# Reading an arginase-family surface through a nanobody's edits

One aspartate stands out on this target, an arginase-family protein from Archaea. It sits on a loop beside a helix that offers both greasy and charged side chains, and its negative charge gives a binder something definite to hold. The binder is a nanobody, a single antibody domain that reaches its target mainly through three loops, CDR1 to CDR3.

Target sequence: MQIIRVRLVSSEETKGCEKAPVEIIRKLKSIEGNEKRKLLEFGRMNLEEIHVDLKKKEEANYLVFKNSQEIFEKNFKSFFIGGDHSISYSILKAFNKVEKVPLLVIFDAHVDCISCDKLEERGWLRKLVEEGFSEKRVILISSRNFIEEEISFLKKLGIRVFGPDVLQEDLEGVCDLVMERARLSTGFYISIDIDCVDPAHAPGSVYLEPGGLSSRDLIYLIKRLSLLENFRGADIVNINPDKDVNEMTVKLGAKLLSEML

Starting nanobody sequence: QVQLQESGGGLVQAGGSLRLSCAASGSSFIPHAMGWYRQAPGKQREFVAISVRTVIDYAGSVKGRFTISRDNAKNTVYLQMNSLEPEDTAVYYCNVNVQGRQYWGQGTQVTVSA

Residues are numbered sequentially along each chain. The aspartate is the target's D170. In the starting model, the binder's R53 forms a salt bridge with it and T54 hydrogen-bonds to it. Nearby, the binder's V55 packs among target residues including V166, V174 and L177, while its D57 pairs with the target's R160 and R181. Both structures and outcomes here are computed, not measured, so real binding could differ from what the model predicts.

## R53Y, D57S and A59P

This mutant makes three CDR2 edits: R to Y at position 53, D to S at 57 and A to P at 59. What it does to predicted binding, relative to the working design, is reduce it. Before the edits, R53 forms salt bridges with the target's D170 and E172, D57 does the same with R160 and R181, and A59 has no steady contact. The mutant's own placement is too uncertain to read new contacts from. A likely factor is serine's lack of the negative charge that D57 offers two arginines, though the three edits can't be separated. The starting design stays.

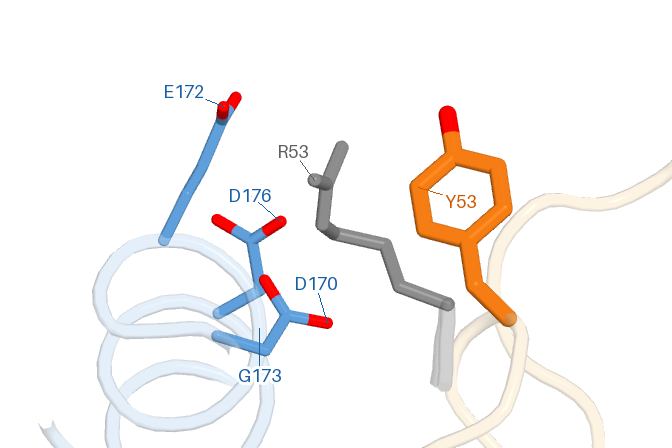
R53Y laid onto the earlier design's pose, with the target's D170, E172, G173 and D176. Here and below, any dashes link polar atoms that lie close in one sampled model; the text goes by what most predictions agree on, which may be fewer bonds.

## N97H

The edit is N to H at position 97, in CDR3. In this mutant, recognition of the target is predicted to be poorer. N97 hydrogen-bonds to the target's E180 and packs against it. The model gives no dependable position for the histidine, so what replaces that contact is unknown. One possibility is that the larger ring doesn't fit the space asparagine used in this version of the binder. The working design is unchanged.

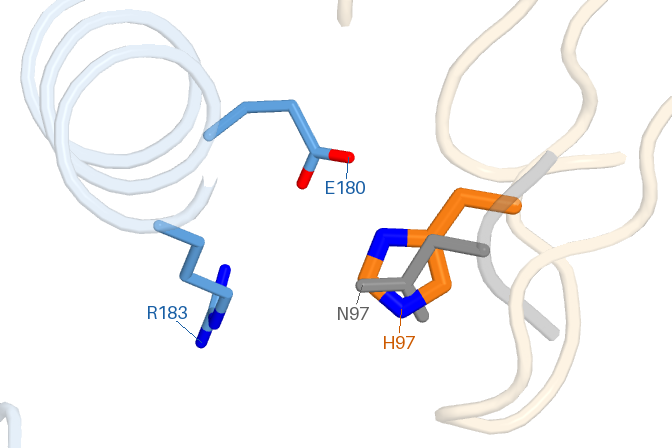
N97H beside the target's E180 and R183.

## H32Q and V52A

Here H becomes Q at position 32 in CDR1, and V becomes A at position 52 in CDR2. Under this pair, interaction with the target is predicted to be strongly favoured. H32 had hydrogen-bonded to the target's D176; Q32 only grazes D176 and R224. A52 still packs on D176 and L177, as V52 did, with a smaller side chain. Elsewhere, R53 now also packs on D170, and Q102 on R183. Less bulk at position 52 may let the loop settle closer, but the contacts don't prove it or divide the credit. Both edits carry forward.

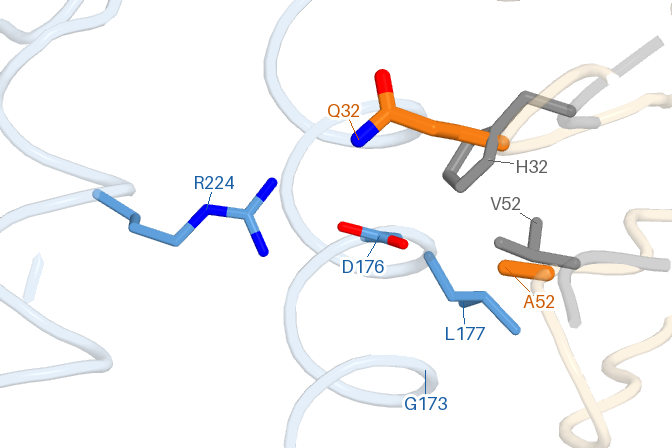
H32Q and V52A with the target's G173, D176, L177 and R224.

## A33S, R53E and D57S

This mutant combines A to S at position 33 in CDR1 with R to E at 53 and D to S at 57 in CDR2. The short version: likely much worse binding. A33 packs on the target's E180, R53 pairs with D170 and E172, and D57 pairs with R160 and R181. No replacement contacts can be read with confidence. Glutamate at 53 would bring a negative charge towards two acidic target residues, so repulsion is a reasonable inference. The three edits are dropped together.

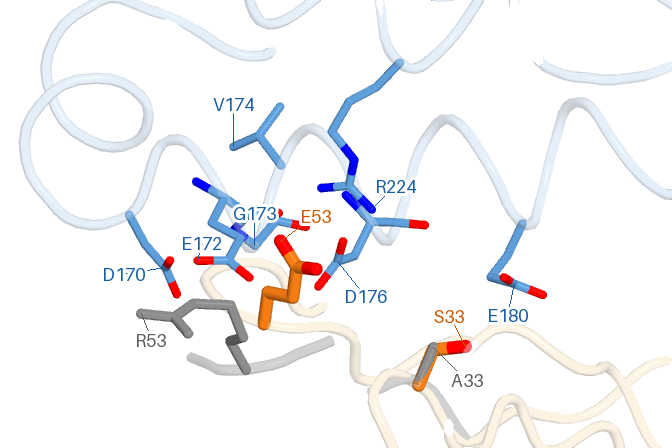
A33S and R53E laid onto the earlier pose, near target residues including D170, E172 and E180.

## V55I and N97Y

The edits are V to I at position 55 in CDR2 and N to Y at 97 in CDR3. From what the model says, the pair likely diminishes binding by a large margin. V55 is surrounded by the target's F162, V166, D170, G173, V174 and L177, while N97 hydrogen-bonds to E180. The mutant's pose is unreliable at both positions. Both new side chains are larger, so crowding is plausible, but which edit matters more is unresolved. V55 and N97 remain.

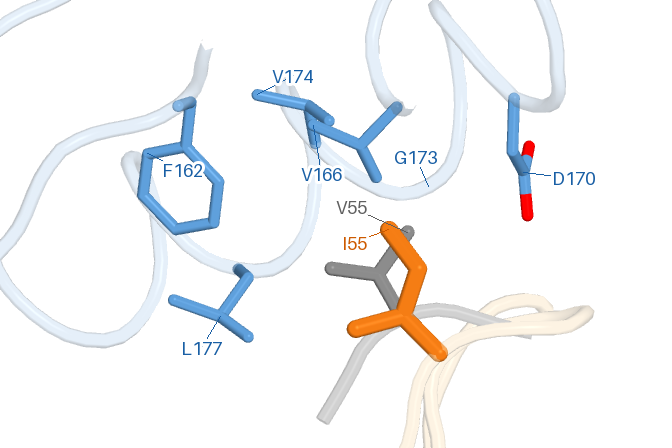
V55I among the target's F162, V166, D170, G173, V174 and L177.

## R101K

This edit is R to K at position 101, in CDR3. Once it is introduced, the binder is predicted to become neither tighter nor weaker. R101 has no steady contact with the target, and neither does K101. The edit also keeps the positive charge, so a neutral result is unsurprising. With nothing gained, the working design keeps R101.

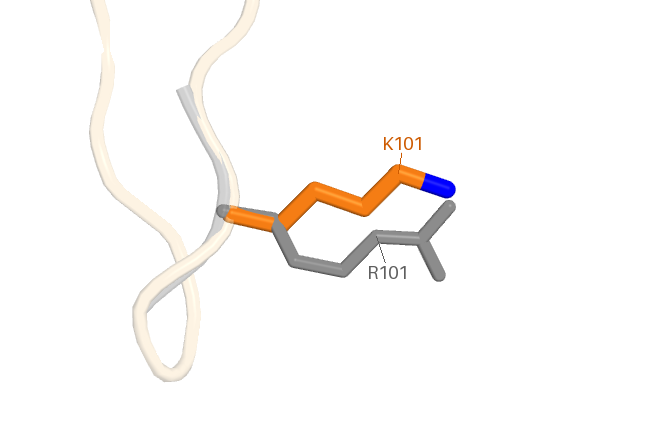
R101K, with no target residue close enough to be drawn.

## I50L

At position 50, in CDR2, I becomes L. What this edit does to predicted binding, relative to the working design, is improve it. I50 packs on the target's L177 and E180, and L50 packs on the same two residues. The side chains are equally greasy but branch differently, so leucine may simply fill the space better. The contact pattern itself doesn't show why. L50 joins the working design.

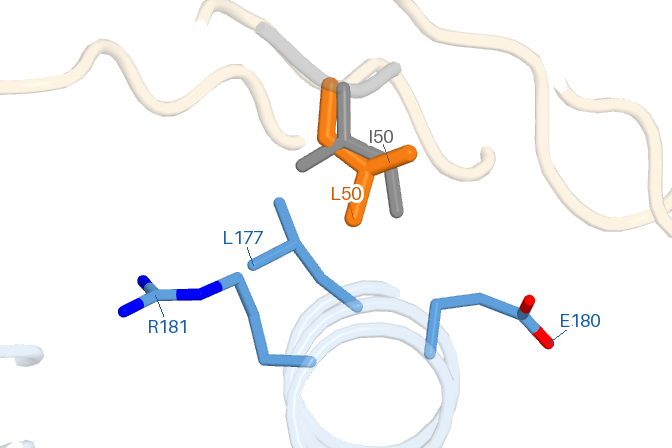
I50L against the target's L177, E180 and R181.

## Q99N

The edit is Q to N at position 99, in CDR3. In this mutant, recognition of the target is predicted to stay intact. Neither Q99 nor N99 makes a steady contact with the target. The edit shortens a polar side chain where little seems to depend on it. Q99 stays.

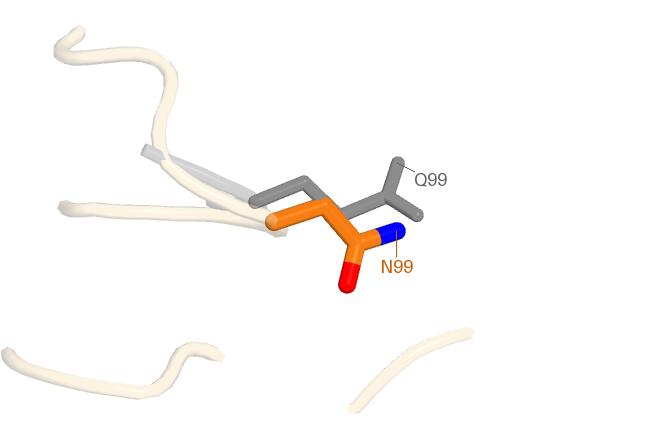
Q99N, with no target residue close enough to be drawn.

## I56L, D57R and N95T

This mutant changes I to L at position 56 and D to R at 57, both in CDR2, plus N to T at 95 in CDR3. Under these edits, interaction with the target is predicted to be strongly disfavoured. I56 uses its backbone to hydrogen-bond to the target's R160, D57 forms salt bridges with R160 and R181, and N95 has only a slight contact with E180. The new arrangement can't be read reliably. Arginine at 57 would set positive charge against positive charge, a likely source of repulsion. None of the edits is kept.

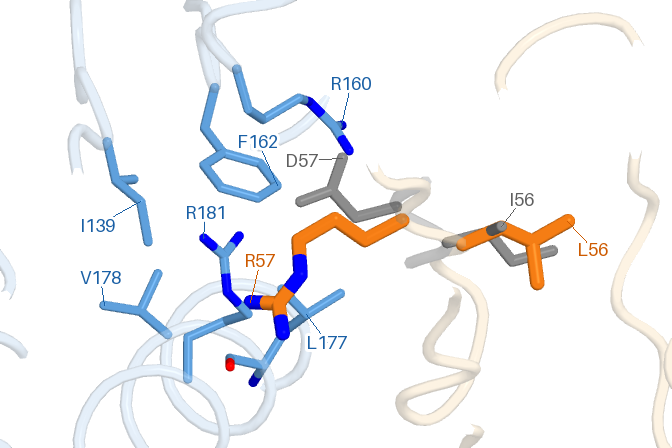
I56L and D57R laid onto the earlier pose, near target residues including R160, F162 and R181.

## R53E, D57G and N97T

Here R becomes E at position 53 and D becomes G at 57, both in CDR2, while N becomes T at 97 in CDR3. The short version: likely far worse binding. The working design has R53 facing the target's D170 and E172, D57 facing R160 and R181, and N97 hydrogen-bonded to E180. No trustworthy new contacts emerge. Together, the edits put a negative charge near acids and remove one near arginines, which plausibly hurts. The working design stands.

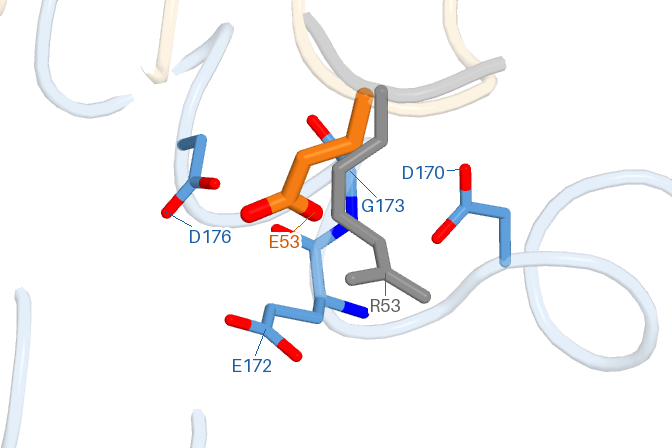
R53E laid onto the earlier design's pose, with the target's D170, E172, G173 and D176.

## R53G, Y58T and N95G

This mutant takes R to G at position 53 and Y to T at 58 in CDR2, and N to G at 95 in CDR3. From what the model says, the trio likely enhances binding. That is striking, because R53's salt bridges to the target's D170 and E172 vanish, leaving G53 with a faint touch on D170. Position 58 has no steady contact before or after, and N95's slight touch on E180 disappears. L50 gains packing on R181 but loses it on E180, while Q102 loses its hydrogen bond to E180. The contacts don't explain the gain. All three edits carry forward.

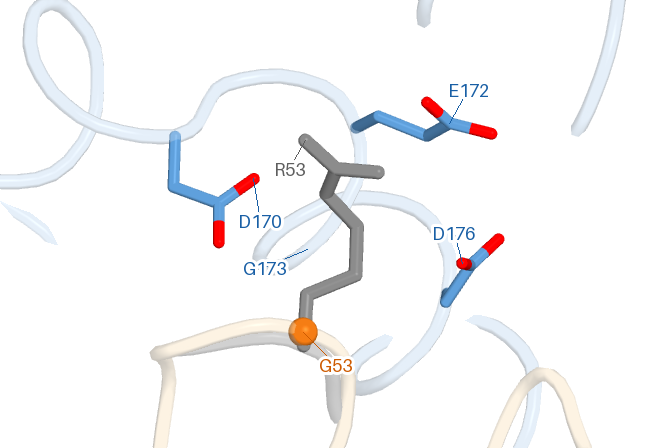
R53G with the target's D170, E172, G173 and D176.

## A52W and G100F

The edits are A to W at position 52 in CDR2 and G to F at 100 in CDR3. Once they are introduced, the binder is predicted to become much weaker. A52 packs closely on the target's G173, D176 and L177, and G100 lightly touches R183. Neither new side chain has a dependable placement. Both are large aromatics replacing very small residues, so clashes are a fair inference. A52 and G100 stay.

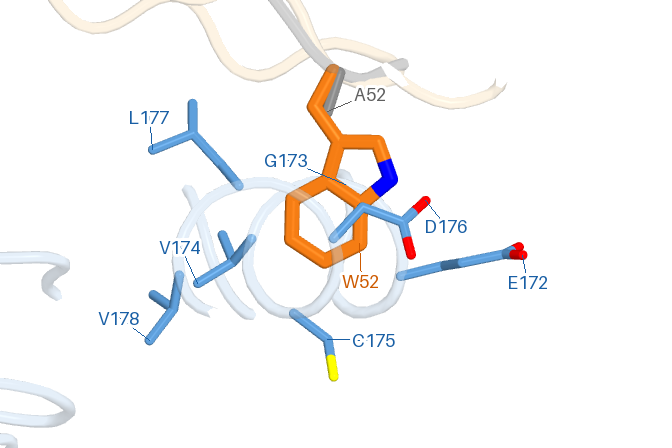
A52W laid onto the earlier pose, near target residues including G173, D176 and L177.

## I56T, N97H and Q102S

This mutant changes I to T at position 56 in CDR2, and N to H at 97 and Q to S at 102 in CDR3. What it does to predicted binding, relative to the working design, is improve it. T56 keeps the backbone hydrogen bond to the target's R160. H97 gives up N97's hydrogen bond to E180 but still packs there, and adds packing and a hydrogen bond with R183. S102 touches E180 and R183 only lightly, as Q102 did. The new R183 contacts may help, though N97H alone did worse in an earlier background. All three edits are kept.

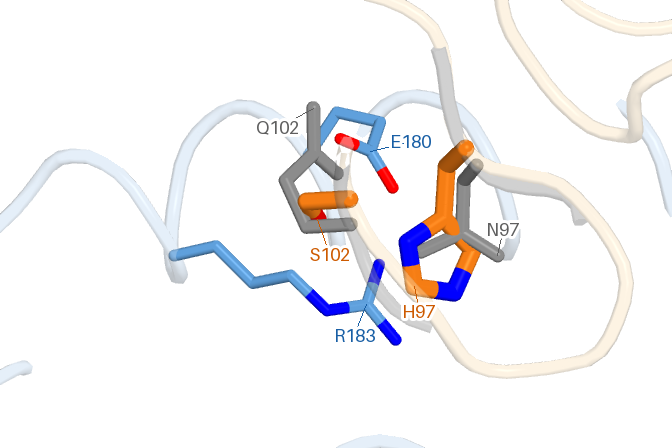
N97H and Q102S beside the target's E180 and R183.

## L50Y, D57S and S102V

The edits are L to Y at position 50 and D to S at 57 in CDR2, with S to V at 102 in CDR3. In this mutant, recognition of the target is predicted to be far poorer. L50 packs on the target's L177 and R181, D57 pairs with R160 and R181, and S102 is a light contact near E180 and R183. The model can't place the replacements reliably. Losing D57's charge beside two arginines is again a plausible cause, but not an isolated one. The working design is unchanged.

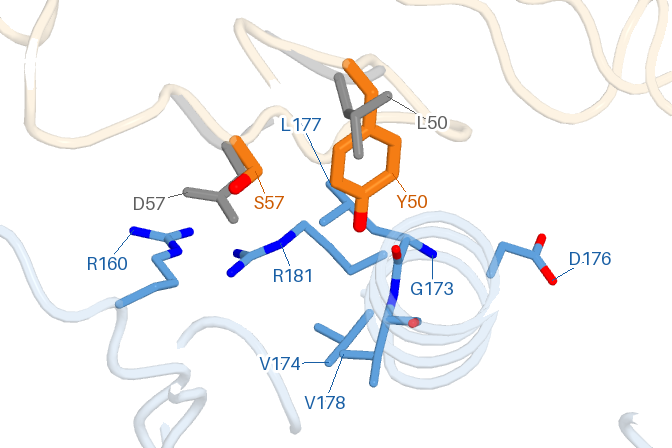
L50Y and D57S laid onto the earlier pose, near target residues including R160, L177 and R181.

## The final design

The best design overall is the one carrying H32Q, I50L, V52A, R53G, I56T, Y58T, N95G, N97H and Q102S. It is predicted to bind far better than the start.

Final nanobody sequence: QVQLQESGGGLVQAGGSLRLSCAASGSSFIPQAMGWYRQAPGKQREFVALSAGTVTDTAGSVKGRFTISRDNAKNTVYLQMNSLEPEDTAVYYCGVHVQGRSYWGQGTQVTVSA

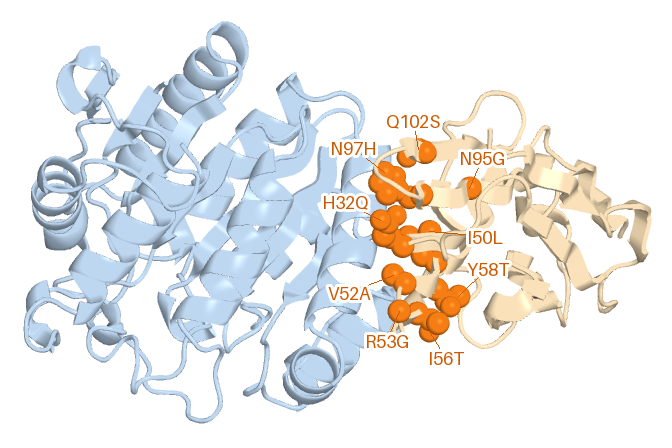
The whole final complex, target pale blue and binder pale orange, with side chains that differ from the start as orange spheres.

## What this target wants from a binder

The predictions favor a CDR2 that is compact and greasy where it meets the target's helix, and acidic where it meets the arginines. Keep D57: every mutant that replaced it fared worse, though always alongside other edits. Keep V55 among F162, V166, V174 and L177, and T54 on D170. Position 50 suits leucine, and position 52 seems to want something small, such as alanine.

At 53, avoid glutamate near D170 and E172. Arginine's salt bridges look dispensable, since glycine appears in a better mutant, but its companions share that credit. Position 97 depends on context: histidine is predicted to hurt alone, yet belongs to a later winning trio in which it reaches R183. Beyond the loops, E46 pairs with K136 and F47 packs on R181; neither was tested, so leaving them alone is the cautious choice.